The starting design was a 76-residue minibinder modelled against a SAM-dependent methyltransferase from a Gammaproteobacteria bacterium. All structures and effects described here came from computation, with no experiment behind them.

Target sequence: MVFSRFGVMFFEDPVAAFANIWSALRSSGRLAFCCWQPRAVNPFMTVPAMAALELLPAPPEMPPRTPGPFAFEEADYVTDVLTSAGFGNVAVTPLKQPLTFGRGLSLTDIVERLVQIGPIAQMVREAPEDLQQPVRDKVADAVAPFYSEDAGMTLDGQFWQVTARR

Starting design: RKIRVRRLNLPPGFVPPPESADDENGFPFVGVVEDDDVDVDELIRLSLENLFGDNPDVEYETLTPEESEEALKSLR

Co-folded model of the target and the binder:
Amino acid sequence: MVFSRFGVMFFEDPVAAFANIWSALRSSGRLAFCCWQPRAVNPFMTVPAMAALELLPAPPEMPPRTPGPFAFEEADYVTDVLTSAGFGNVAVTPLKQPLTFGRGLSLTDIVERLVQIGPIAQMVREAPEDLQQPVRDKVADAVAPFYSEDAGMTLDGQFWQVTARR
Amino acid sequence: RKIRVRRLNLPPGFVPPPESADDENGFPFVGVVEDDDVDVDELIRLSLENLFGDNPDVEYETLTPEESEEALKSLR
Repeated sequence: MVFSRFGVMFFEDPVAAFANIWSALRSSGRLAFCCWQPRAVNPFMTVPAMAALELLPAPPEMPPRTPGPFAFEEADYVTDVLTSAGFGNVAVTPLKQPLTFGRGLSLTDIVERLVQIGPIAQMVREAPEDLQQPVRDKVADAVAPFYSEDAGMTLDGQFWQVTARR
Repeated sequence: RKIRVRRLNLPPGFVPPPESADDENGFPFVGVVEDDDVDVDELIRLSLENLFGDNPDVEYETLTPEESEEALKSLR
């Protein structure tokens, strides 16, 4: 089985990329992945982002389906991409679930993960050097209510759960 | 029993490898699960519960480019 967690929304040519995945699978071989529903319904995305926006400019709005975390926010588009790549038995199912981030890590370490690879990583990477620590402090303050030492940071997310077969 | 996910490291047209080795457990990925009996709904839920920290239910392994090509051939 090919499995992805948040790895498929960044393809420049999604149909070609999924066609490559399809070619690697045997007959009836499985594909499964999760991707983000719209940003507005994902506190996991909006809570850190709203903190960063207190100090940093809003990034430009991108056209729908642009490579990035929300490229697959539309369930019908996901179905169209997979069927165009040759997949059958395509199922796109809503999933609302708490997303646990950084179990066993300190709040400081969680914030470093959020700014390096999380939903705000691009904004922070492009930020002036003198804002690097102030942004981290803002993000830490915003996510602290959702942090515990045992669970790390827990915030709700909404995802598409996607399955298909060659 | 932990579900093993083997993260692919492949040339352009696939997800690029992590920029930092420290965060392999939480990094976005495309991978291979060789166990045909894995419950996909369970795997997705478990993979979301423990990003960038200890995961008691899922084990990640980042493959070399050569290991990734070999893992893809084993799916055929």

The binder's second strand paired with the target's first, with F29, G31 and V33 making backbone hydrogen bonds to target R5, F3 and M1. Its first helix lay alongside, setting L43, I44 and S47 against target F3, and L48 against target F6, Q97 and F159. Loops flanked this core: binder F27 and F52 reached target I117, L51 rested on target L99 and F101, and D36 formed a salt bridge with target R26.

The first mutant, P28K+G31D+N50D, appeared in the models to compromise binding severely. K28 lost the proline's contact with target F6, while D50 remained marginal. D31 kept its backbone bond but pressed a carboxylate against target F3, probably a poor setting for a charge. The starting design remained the best design so far.

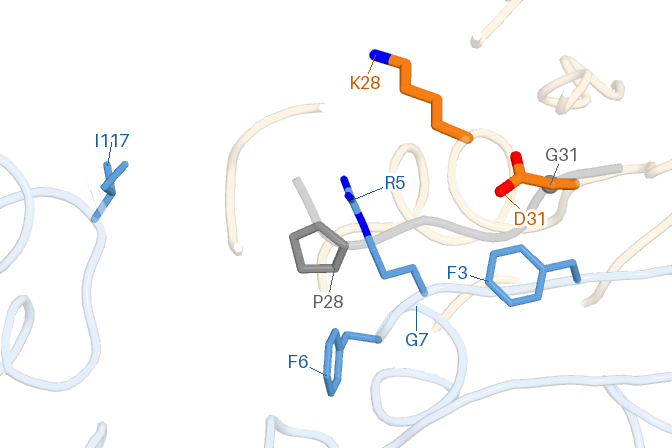
G31D and P28K near target F3, R5 and F6, with old side chains gray, new ones orange and target residues blue. Here and below, any dashes link polar atoms that lie close in one sampled model; the text counts only contacts that most of the models share.

The G31Y+L48D+L72E variant was dropped, with far worse predicted binding. It could not be placed confidently on the target, so no new contacts could be read. Plausibly, tyrosine crowded the paired strands, or aspartate suited the aromatic surroundings of L48 badly. L72, which had touched target A24, also became charged.

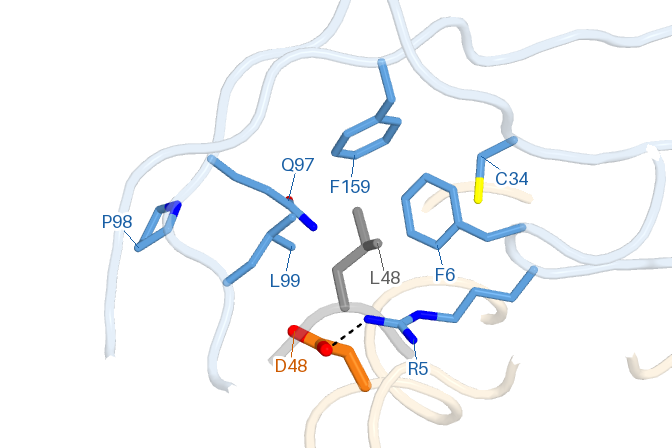
L48D with target R5, F6, Q97 and F159.

F27V+V30F+P56E was expected to bind less tightly than the best design so far. V27 kept the backbone bond to target R5 but no longer reached I117. F30 spread from target G7 onto S4, V8, F11 and I21, and position 56 stayed clear of the interface. Touching more of the target did not make a better design here.

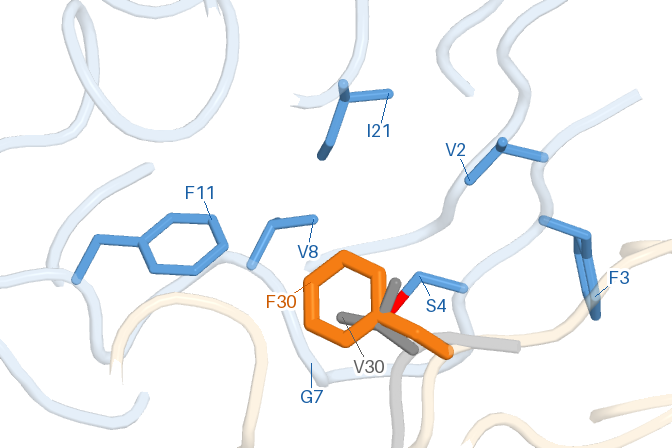
V30F with target S4, G7, V8, F11 and I21.

Once D41E was introduced, the predicted interaction persisted about unaltered, and the mutation was not kept. The longer glutamate only grazed target Q161, where aspartate had made a hydrogen bond, suggesting that this bond contributed little.

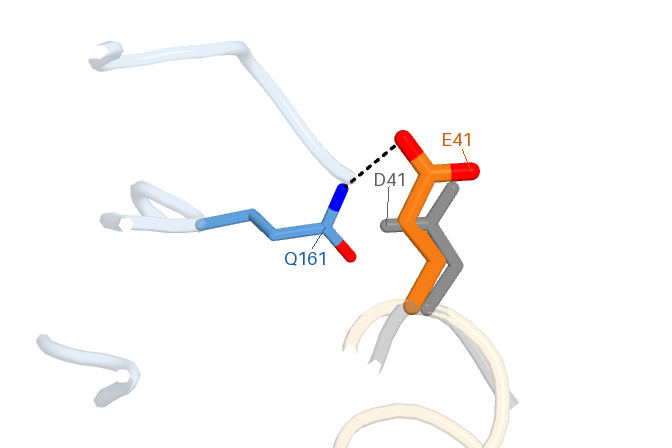
D41E beside target Q161.

Relative to the best design so far, F29L+G31N+L75F greatly weakened the modelled association. No reliable binding arrangement emerged. The mutant removed the ring lying across target F3, S4 and R5, added a side chain within the strand pairing and enlarged the residue touching target L25. Their separate effects could not be told apart.

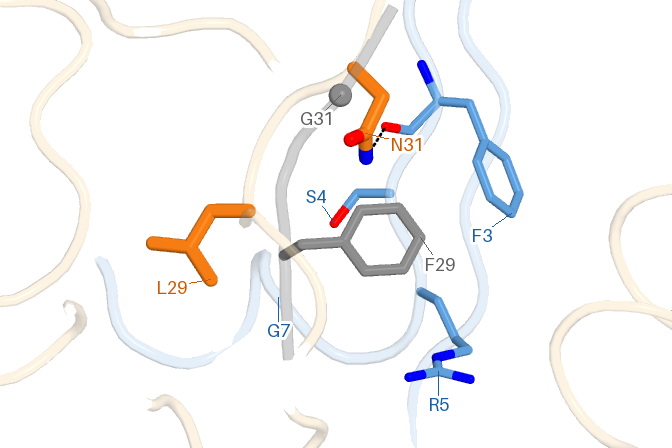
F29L and G31N with target F3, S4 and R5.

P28N appeared to boost predicted binding and became the best design so far. Asparagine kept the contact with target F6 and added F10. Next door, binder F27 gained target F6 and F44 and now lay among these, W36, F101 and I117, although binder F52 left I117. Removing proline's backbone constraint may have let the loop settle into this aromatic patch. The following mutants all carried N28.

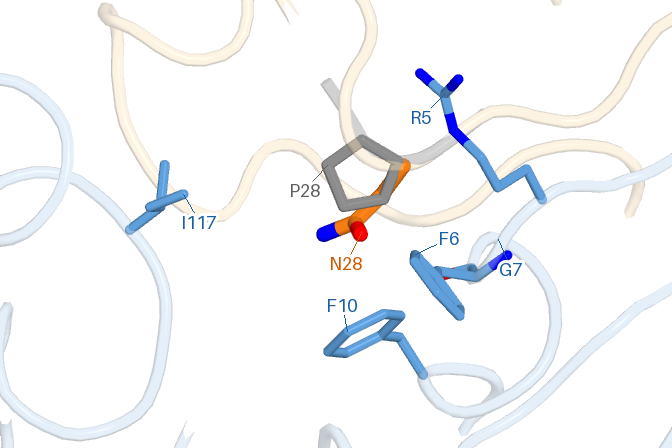
P28N with target R5, F6 and F10.

The V5M+S47I+R76F variant was discarded, being computed to bind far worse. M5 still touched target F3, I47 added packing on target R5, and F76 settled against target S23 and A24. Meanwhile, binder F27, F29 and I44 lost target I117, S4 and C34, respectively. The extra bulk may have nudged the core out of place.

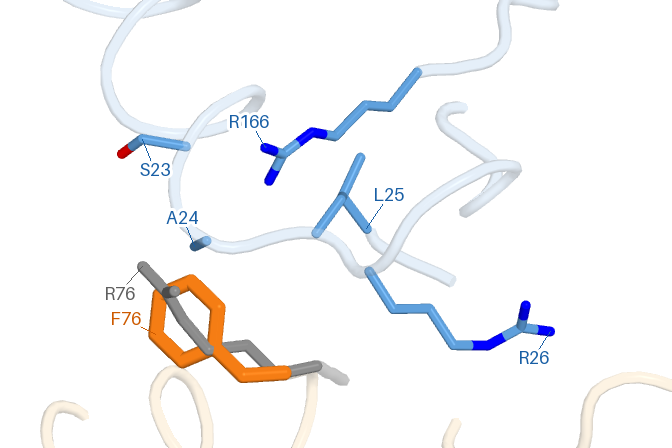
R76F with target S23, A24 and R26.

F14P+F27M+V30I was expected to bind about as well as the best design so far, and was not adopted. P14 gave up target N20 and I21, and M27 kept its backbone bond to target R5 but packed only against F44. I30 added target V8 and F11, and binder F52 gained target L105 and I117, perhaps offsetting those losses.

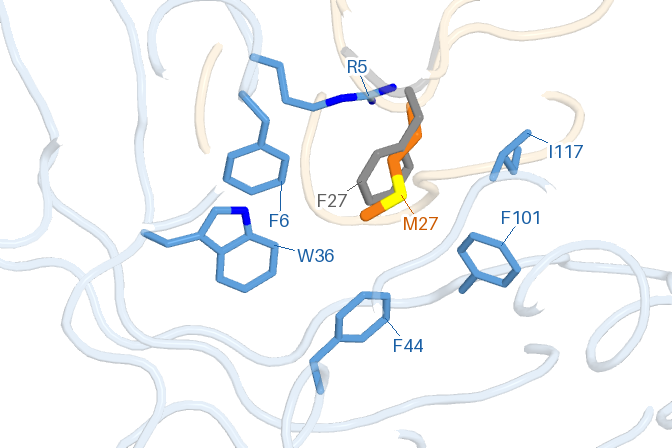
F27M with target F6, W36, F44 and F101.

With S20M+E49G+R76W introduced, the predicted interaction weakened. M20 reached target F10, G49 made a hydrogen bond involving the backbone with target T100, and W76 stayed as peripheral as the arginine. Binder L51 lost its backbone bond to target G102, but the contacts offered no clear explanation.

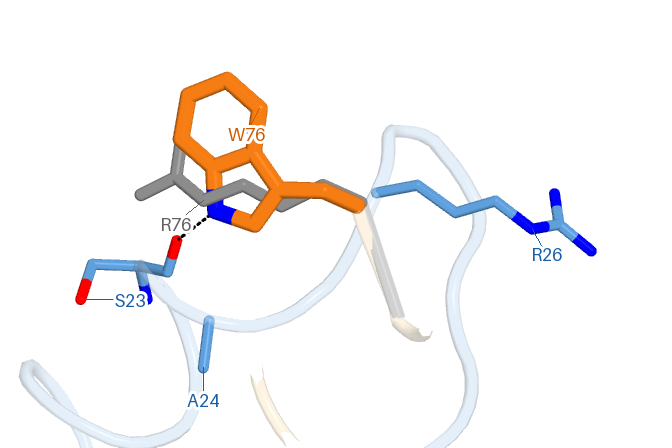
R76W with target S23, A24 and R26.

Compared with the best design so far, N25A+F27L+L48G weakened the computed association. Position 25 had little contact to lose. L27, however, only brushed the patch that phenylalanine had filled, and G48 bonded to the backbone of target T100 while giving up the packing on F6, Q97 and F159. The lost hydrophobic contact was the likely cost.

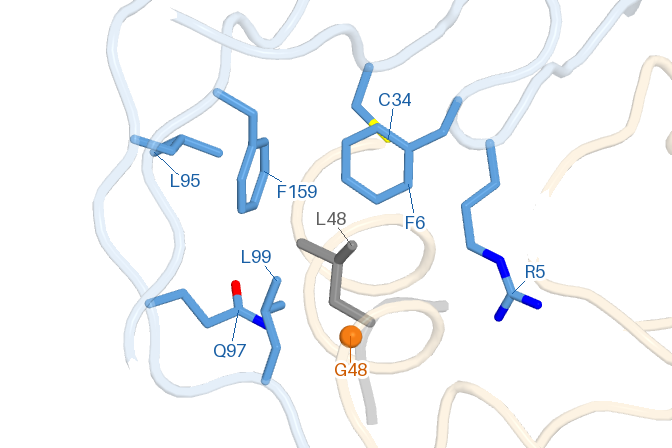
L48G with target F6, Q97 and F159.

F27I+V30I+L51A appeared to compromise predicted binding. I27 held only its backbone bond to target R5. A51 still touched R5 but lost target L99 and F101, along with the backbone bonds to T100 and G102. I30 again reached target V8 and F11. Since it had featured in a neutral mutant, the two smaller side chains were the likelier cause.

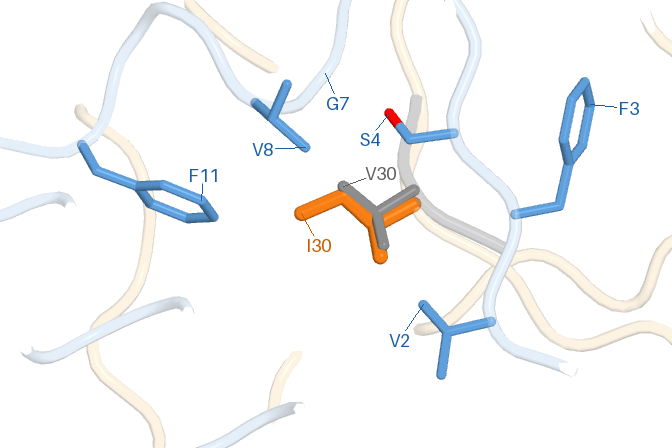
V30I with target G7, V8 and F11.

The F14V+V38Q+I44K variant was set aside, with much poorer predicted binding. V14 lost target N20 and I21, much as proline had in a neutral mutant, and Q38 preserved the backbone bond to target R30. That cast suspicion on K44, which kept target Q161 but left F3 and C34, nonpolar partners ill suited to a charged side chain.

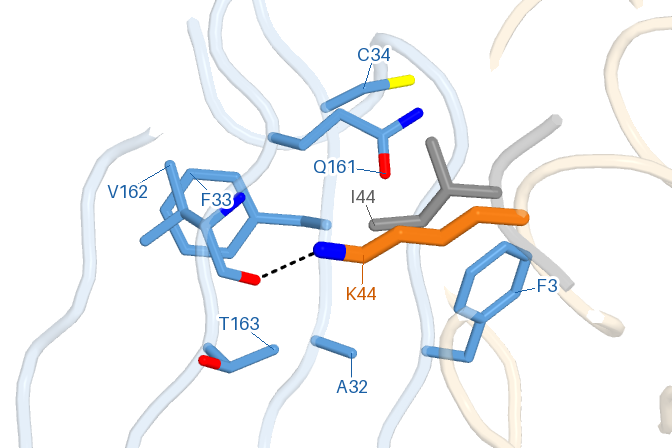
I44K with target F3, C34 and Q161.

F29K+S47D+L51Q was expected to bind far less tightly than the best design so far. K29 touched target F11 but lost the packing on F3, S4 and R5 and the backbone pairing with R5. Q51 barely reached target R5 and L99. D47 did form a salt bridge with target R5, but this evidently could not rescue a mutant missing both hydrophobic side chains.

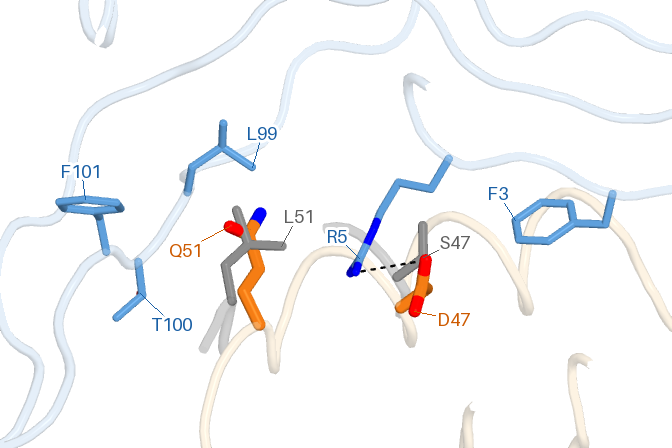
L51Q and S47D with target F3, R5, L99 and F101.

Once P17K+F29E+V32I was introduced, the modelled interaction weakened sharply. Position 17 stayed off the target and position 32 barely met target M1. E29 retained only a hydrogen bond with target S4, and binder G26 and F27 also lost their backbone bonds to target R5. Either charge at position 29 had now accompanied a large loss, suggesting that the ring helped organize this stretch.

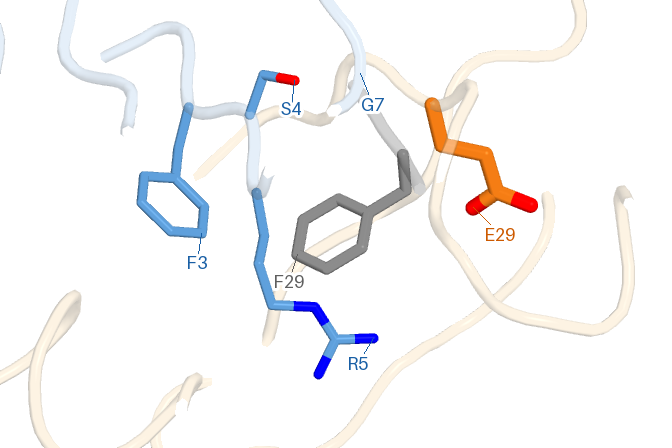
F29E with target F3, S4 and R5.

Relative to the best design so far, G13F+S47L+R76Y weakened the predicted association. F13 packed against target F11, N20 and I21, but binder F14 lost the latter two, so this was largely an exchange. L47 made the same contacts as serine, and Y76 added a backbone bond with target A24. These contacts left the decline unexplained.

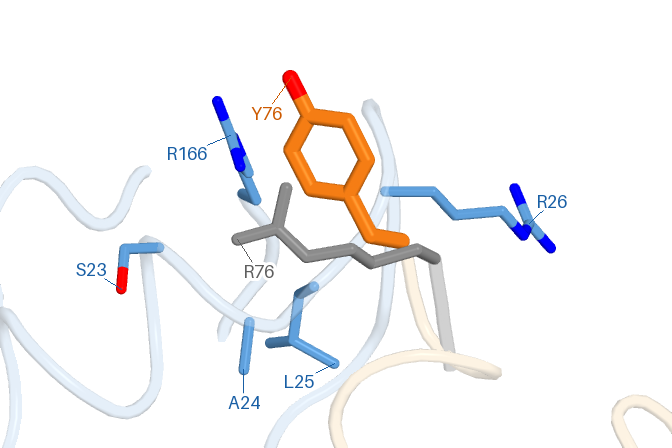
R76Y with target S23, A24 and R26.

F29Y+G31A+F52D appeared neutral in the predictions and was not carried forward. Y29 preserved the packing on target F3 and R5 and the backbone pairing, consistent with an aromatic ring being what mattered. A31 kept its backbone bond to target F3. D52 still touched target F101, bonded to the backbone of G102 and replaced packing on R113 with a salt bridge, so a charge could apparently be accommodated there.

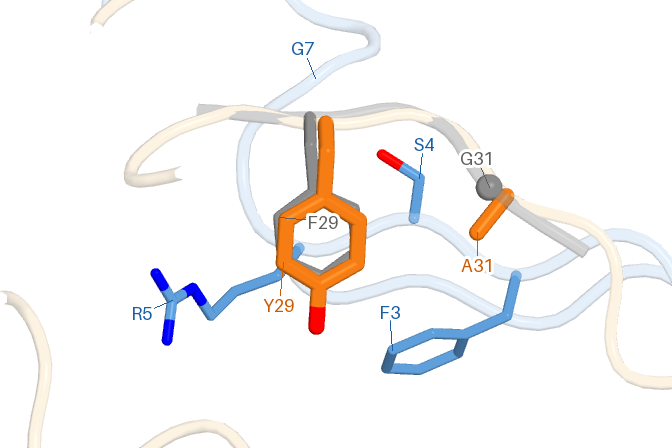
F29Y and G31A with target F3, S4 and R5.

The V15F+D23S+V40A variant was a keeper, predicted to bind better, and became the best design so far. F15 packed on target F11 and I21, where valine had only grazed F11, though binder F14 gave up I21. Binder position 23 remained out of contact. A40 loosened the contacts with target M1, A32 and T163, while binder D41 and I44 gained packing on target Q161 and F33. The new ring may have helped, or the smaller alanine may have let the helix settle, but neither was tested alone.

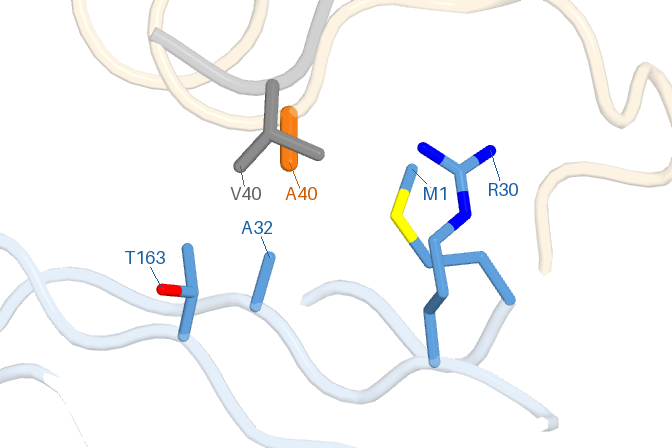
V40A with target M1, R30, A32 and T163.

F27Y+F29L+D41K was expected to bind less tightly than this new best design so far. Y27 made no stable contact, perhaps because its hydroxyl did not fit the aromatic patch. L29 kept only a hydrogen bond with target S4, and K41 lost the bond to target Q161. Binder I44 also left target F3, suggesting a wider disturbance of the core.

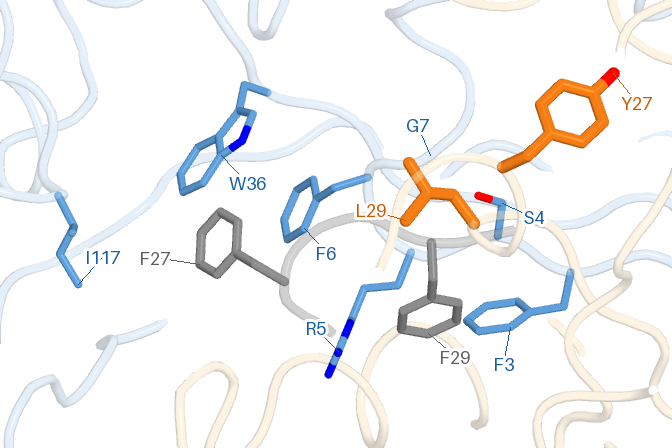
F29L and F27Y with target F3, R5, F6 and W36.

The best design overall was therefore the starting design plus V15F+D23S+P28N+V40A. It had a confidently modelled interface and was predicted to bind better than the start.

Final design: RKIRVRRLNLPPGFFPPPESADSENGFNFVGVVEDDDVDADELIRLSLENLFGDNPDVEYETLTPEESEEALKSLR

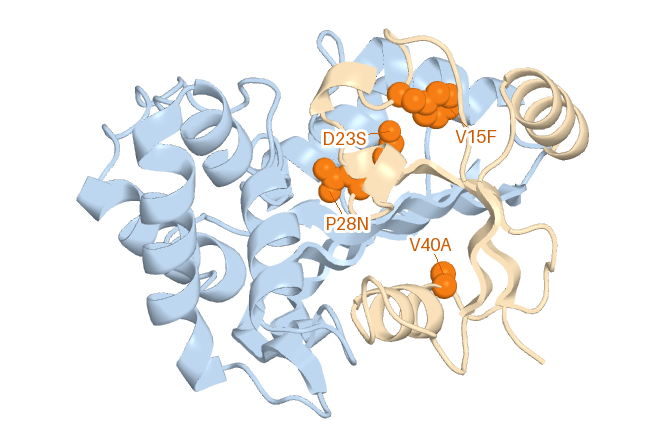
The whole final complex, with the target pale blue, the binder pale orange and side chains that differ from the start as orange spheres.

For this target, the predictions favored a strand paired with target M1, F3 and R5, supported by hydrophobic side chains on both sides. Binder position 29 suited phenylalanine or tyrosine, and position 31 glycine or alanine. Position 27 suited phenylalanine against target F6, W36, F44 and F101, with methionine tolerated in one combination. Binder I44, L48 and L51 covered the surface running from target F3 and C34 to F159, L99 and F101. Asparagine at 28 was the only improvement traceable to a single mutation, while F15, S23 and A40 were favored as a set.

The predictions argued against charged or shrunken side chains in that hydrophobic core, larger residues than alanine at 31, replacing the serine at 47, and aromatic residues at 76, although all these lessons came from combined mutations. Acidic residues were tolerated toward the edges, at binder 41 by target Q161 and at 52 by target R113. Extra peripheral contacts or a new salt bridge were not enough to favor a design that had lost its central packing.